A helical phenylalanine in a landscape of acidic side chains marks the binding site on the target, the immunity protein Imm6 from Bacilli.

Target sequence: MSENINAIYKLGIATWLSKSMQESKFYKNIDELLEACWKWVENKEVSADYLYSLLDDGTEFGGAFIYMQKDDPKYESRWNCIFEAGASISSLAFEFERKKYIPALLEEIDSEQEEAYFNEQLQDIFGNKIEVLENYKKYLSSNLDITKDGILNKLSEILG

Starting design, a 90-residue minibinder: MSLEEQLEEAKEDLKELLEELKEEAGITEEQAKKIKEKFEEVSDSFKIQMFRNMKLMHRFIHRILGDENRKEIRKVVFKFAKRLVERAKQ

That phenylalanine, Phe65, initially meets the binder's Phe46 on helix 3 and Arg59, Phe60 and Arg63 on helix 4, while helix 5 lies along the target loop bearing Glu107 and Ile109. All structures and effects on binding described here are a model's predictions, presumably reasonable but never measured.

## Candidate 1: position 67

Changing aspartate 67 to leucine is predicted to be strongly deleterious, so the starting design stays. Neither residue makes a lasting target contact from this binder loop, yet the pose shifts and binder Arg63 loses its hydrogen bond to the backbone of target Gly62. The aspartate may help shape the turn between helices 4 and 5.

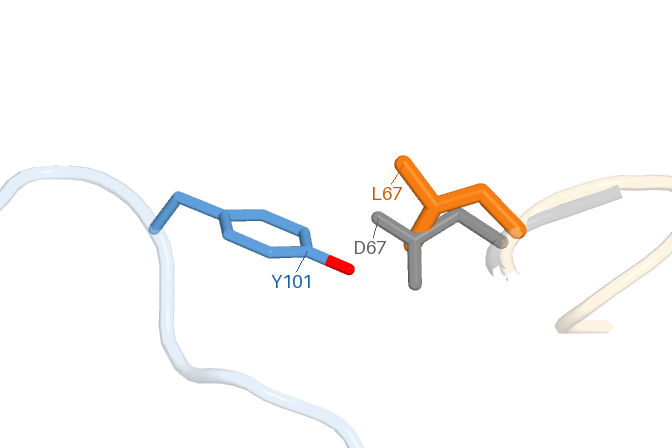
Aspartate 67 to leucine, with the old side chain gray, the new one orange and target Tyr101 blue. Here and below, any dashes link polar atoms that lie close in one sampled model; the text goes by what most predictions agree on, which may be fewer bonds.

## Candidate 2: position 78

Phenylalanine 78 to lysine scores far above the start and gives the best design so far. Both side chains rest against target Ile109 from helix 5, and a few contacts elsewhere disappear, so the contacts do not explain the gain. A positive charge plausibly suits this acidic loop, while lysine's hydrocarbon stem preserves the packing.

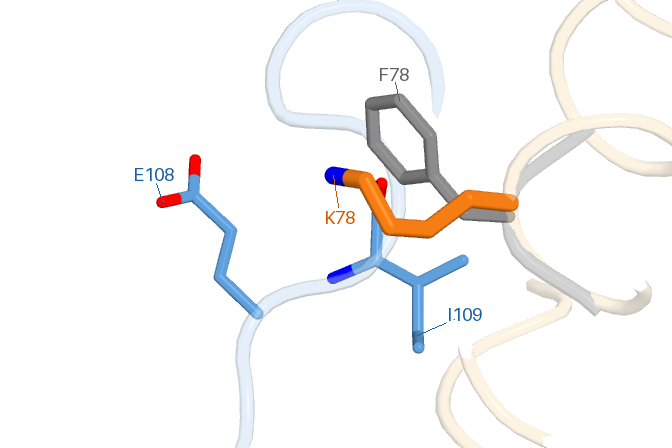
Phenylalanine 78 to lysine beside target Glu108 and Ile109, with the old binder overlaid on the new pose.

## Candidate 3: position 55

With lysine 55 changed to leucine, the design is much less likely to bind, by the model, and the edit is dropped. On helix 4, the lysine lies against target Glu114, whereas leucine touches both Gln113 and Glu114. The added packing apparently cannot make up for removing a positive charge beside a glutamate.

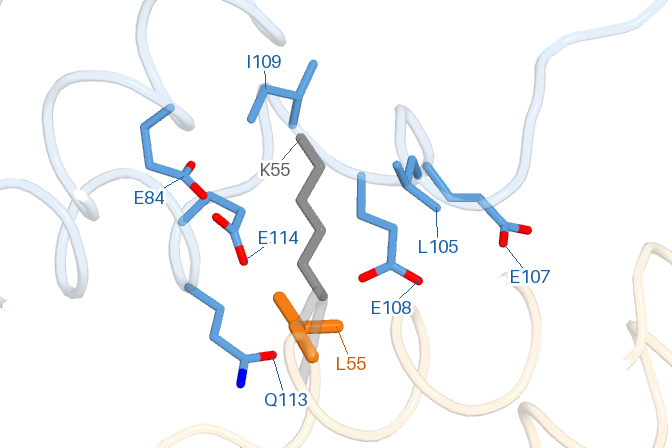
Lysine 55 to leucine among target residues including Glu84, Gln113 and Glu114.

## Candidate 4: positions 43, 52 and 77

Serine 43 to proline, arginine 52 to lysine and valine 77 to phenylalanine are together predicted to be beneficial, and all are carried forward. Proline grazes target Gln69, where serine had no stable contact, and may stiffen the loop before helix 3. On that helix, Lys52 keeps arginine's contact with target Tyr117 and salt bridge to Glu120, and adds packing against Glu120. On helix 5, Phe77 meets target Ile109 as valine did. No single edit can take the credit.

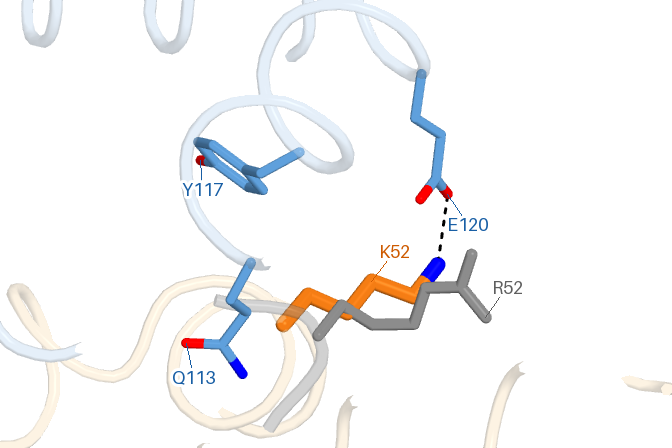
Arginine 52 to lysine, with target Gln113, Tyr117 and Glu120.

## Candidate 5: position 51

Phenylalanine 51 to isoleucine scores far below the best design so far and is set aside. This helix 3 position loses its backbone hydrogen bond to target Gln113, and neighbouring Lys52 parts from target Tyr117 and Glu120. Since isoleucine has the same backbone atoms, its branched side chain probably acts indirectly, by altering how the helix end sits.

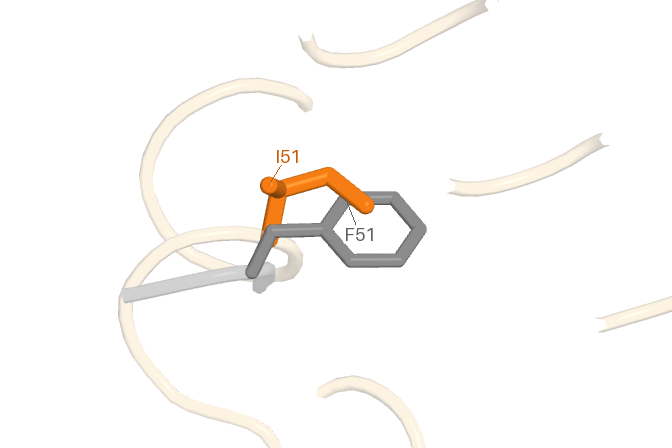
Phenylalanine 51 to isoleucine, with the old binder overlaid on the new pose and no target residue close enough to draw.

## Candidate 6: position 52

Editing lysine 52 to histidine makes the design less likely to bind, by the model, so lysine stays. Histidine forms a hydrogen bond to target Glu120 but gives up the salt bridge and the packing against Tyr117 and Glu120. Shorter and mostly uncharged, it seems a poorer partner for this pair.

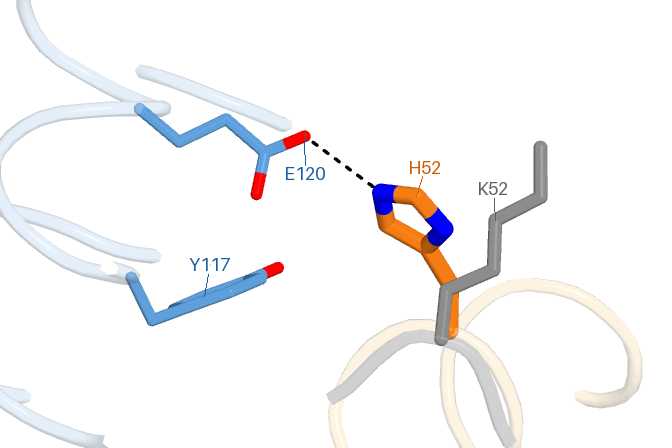
Lysine 52 to histidine near target Tyr117 and Glu120, with the old binder overlaid on the new pose.

## Candidate 7: position 46

Phenylalanine 46 to glycine is predicted to be deleterious and is not kept. From helix 3, the ring covers target Phe65, Met68 and Gln69, whereas glycine holds no contact. The hydrogen bonds from binder Ser45 and Gln49 to target Glu76 also go. Lost hydrophobic burial and a more flexible helix could both contribute.

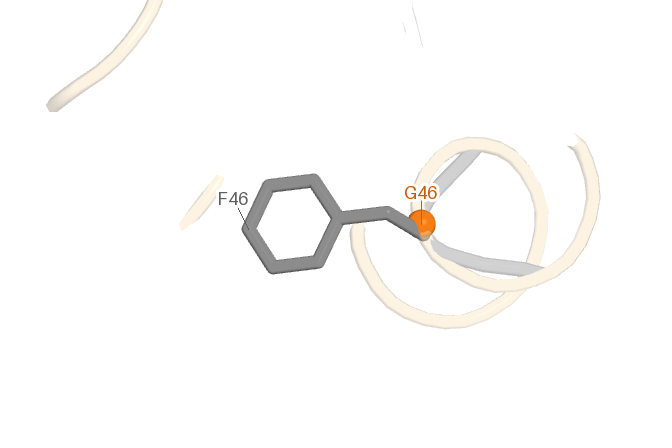
Phenylalanine 46 to glycine, with the old binder overlaid on the new pose and no target residue within drawing range.

## Candidate 8: position 55

The candidate changing lysine 55 to tyrosine scores far below the best design so far and is discarded. In that design, the lysine forms salt bridges with target Glu84 and Glu114. With tyrosine, the model cannot place the binder reliably, so its contacts are unknown. As with leucine, the missing charge is a likely cause.

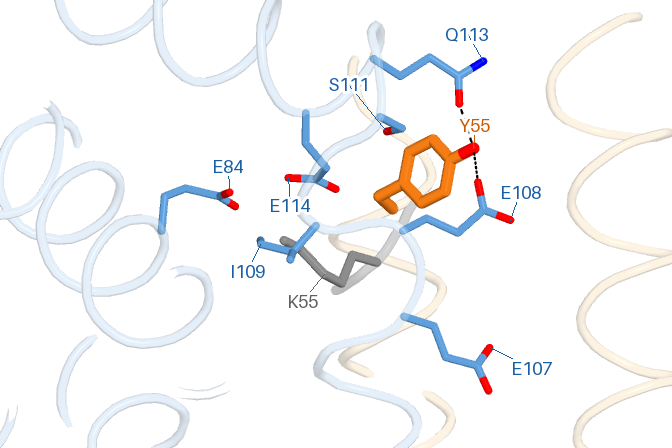
Lysine 55 to tyrosine, with target residues including Glu84, Ile109 and Glu114.

## Candidate 9: position 52

Lysine 52 to asparagine is predicted to be deleterious, and lysine is retained. The short, neutral amide engages neither of lysine's target partners, Tyr117 and Glu120, and binder Phe51 loses its backbone bond to target Gln113. Taken with histidine and arginine, this suggests that the position needs length and positive charge.

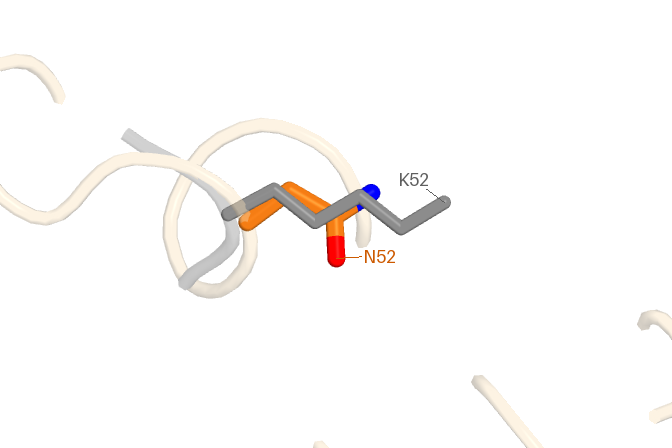
Lysine 52 to asparagine, with the old binder overlaid on the new pose and no target residue near enough to show.

## Candidate 10: positions 46, 54 and 70

Combining phenylalanine 46 to serine, methionine 54 to arginine and arginine 70 to valine leaves the design much less likely to bind, by the model, and none is kept. The pose shifts, and Ser46 only brushes target Gln69, leaving Phe65 and Met68. On helix 4, Arg54 trades methionine's packing against target Ile109 and Gln113 for Tyr117 and a salt bridge to Glu120, possibly competing with binder Lys52. On helix 5, Val70 merely touches target Glu107, where arginine formed a salt bridge and also hydrogen bonded to Tyr101 and the Ile102 backbone. The individual costs cannot be separated.

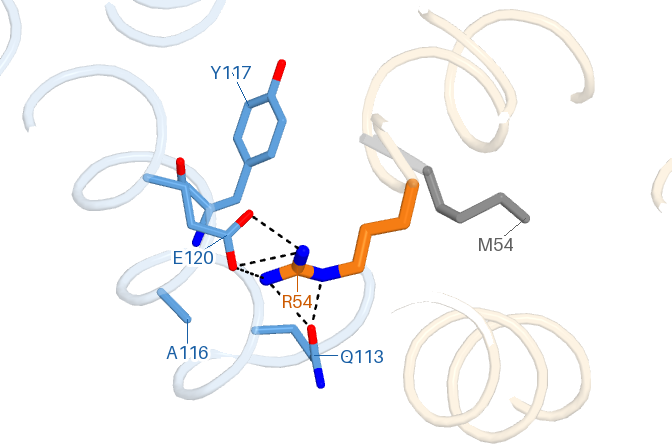
Methionine 54 to arginine near target Gln113, Tyr117 and Glu120, with the old binder overlaid on the new pose.

## Candidate 11: position 45

Serine 45 to arginine scores above the best design so far and is carried forward. At the start of helix 3, a hydrogen bond to target Glu76 becomes a salt bridge. That charge pairing probably explains the gain, which comes even though binder Arg63 loses its salt bridge to target Asp56.

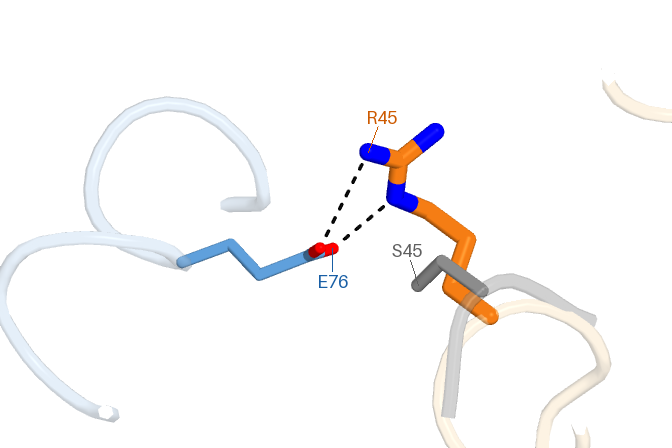
Serine 45 to arginine beside target Glu76.

## Candidate 12: positions 51, 54 and 56

Phenylalanine 51 to leucine, methionine 54 to valine and leucine 56 to glutamate are jointly predicted to be strongly deleterious, and all are dropped. Positions 51 and 54 both lose backbone hydrogen bonds to target Gln113, although valine packs against Gln113 and Ile109. On helix 4, Leu56 nestles against target Phe65 and Phe83, while glutamate makes only glancing contacts. A carboxylate probably suits that aromatic patch poorly, but its effect is not isolated here.

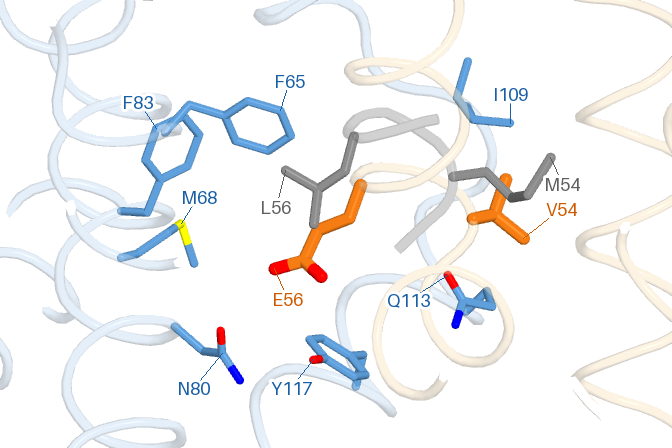
Leucine 56 to glutamate and methionine 54 to valine, with target residues including Phe65, Phe83, Ile109 and Gln113.

## Candidate 13: position 43

Changing proline 43 to histidine makes the design far less likely to bind, by the model, so proline remains. Both residues only skim target Gln69, which leaves the result unexplained by direct contact. The pose shifts and helix 3 loses hydrogen bonds to target Glu76 and Gln113, consistent with proline helping to position that helix.

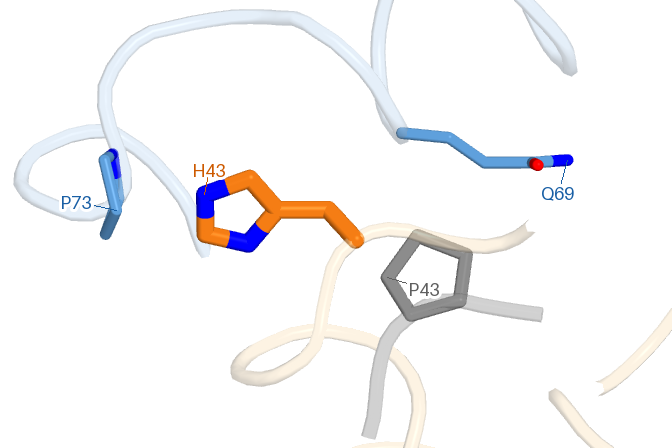
Proline 43 to histidine near target Gln69 and Pro73.

## Candidate 14: position 59

Arginine 59 to methionine is predicted to be neutral and is not adopted. This helix 4 position loses its salt bridge to target Asp56, keeps its contacts with Phe65 and Leu105, and adds packing against Asp56 and Phe83. Binder Arg63 takes over the salt bridge, which may help balance the exchange.

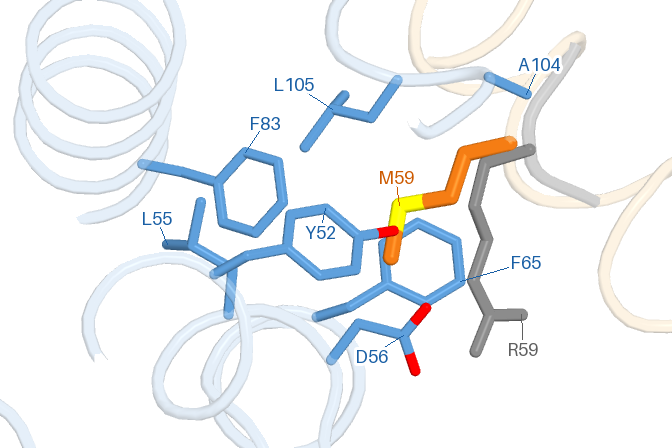
Arginine 59 to methionine among target residues including Asp56, Phe65, Phe83 and Leu105.

## Candidate 15: position 62

Histidine 62 to tyrosine scores about level with the best design so far, which stays unchanged. Either ring lies against target Ala104 from helix 4. Tyrosine adds a hydrogen bond to target Tyr101, but binder Asp67 stops packing against that residue, so the changes may cancel.

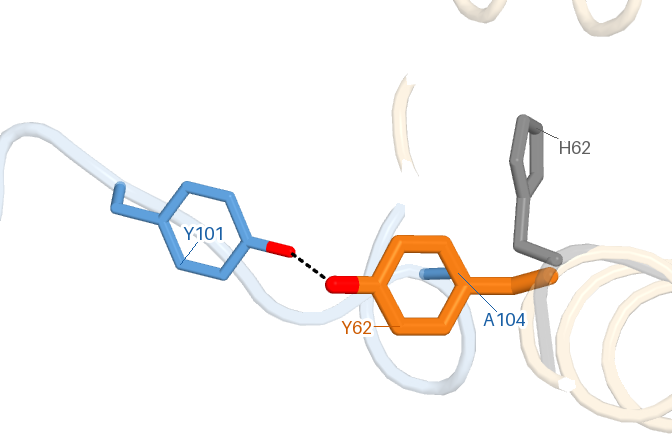
Histidine 62 to tyrosine beside target Tyr101 and Ala104.

## The best design and what Imm6 wants

Candidate 11 is the best overall and is far more likely to bind than the start, by the model. It carries serine 43 to proline, serine 45 to arginine, arginine 52 to lysine, valine 77 to phenylalanine and phenylalanine 78 to lysine.

Final sequence: MSLEEQLEEAKEDLKELLEELKEEAGITEEQAKKIKEKFEEVPDRFKIQMFKNMKLMHRFIHRILGDENRKEIRKVFKKFAKRLVERAKQ

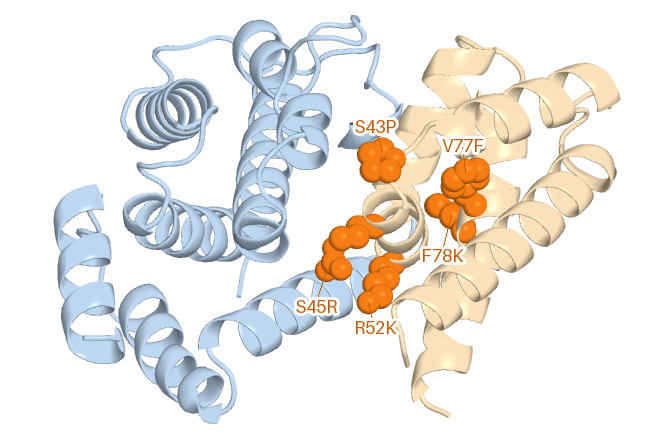
The final complex, with the target pale blue, the binder pale orange and side chains that differ from the start as orange spheres.

The predictions favor long, positive side chains facing the target's acids: binder Arg45 at Glu76, Lys52 at Glu120, Lys55 between Glu84 and Glu114, and Lys78 on the acidic loop around Ile109. At the center they favor hydrophobic cover, with binder Phe46 on target Phe65 and Met68. Binder Leu56 on target Phe65 and Phe83, and binder Arg70 at target Glu107, also look worth keeping, though both are edited only in combinations. Position 59 tolerates methionine, and position 62 tyrosine.

The predictions also favor keeping binder Pro43, Phe51 and Asp67, which appear to support the shape of the binding surface. They argue against short, neutral residues at 52, uncharged ones at 55, stripping the ring from 46 and, less certainly, placing an acid at 56.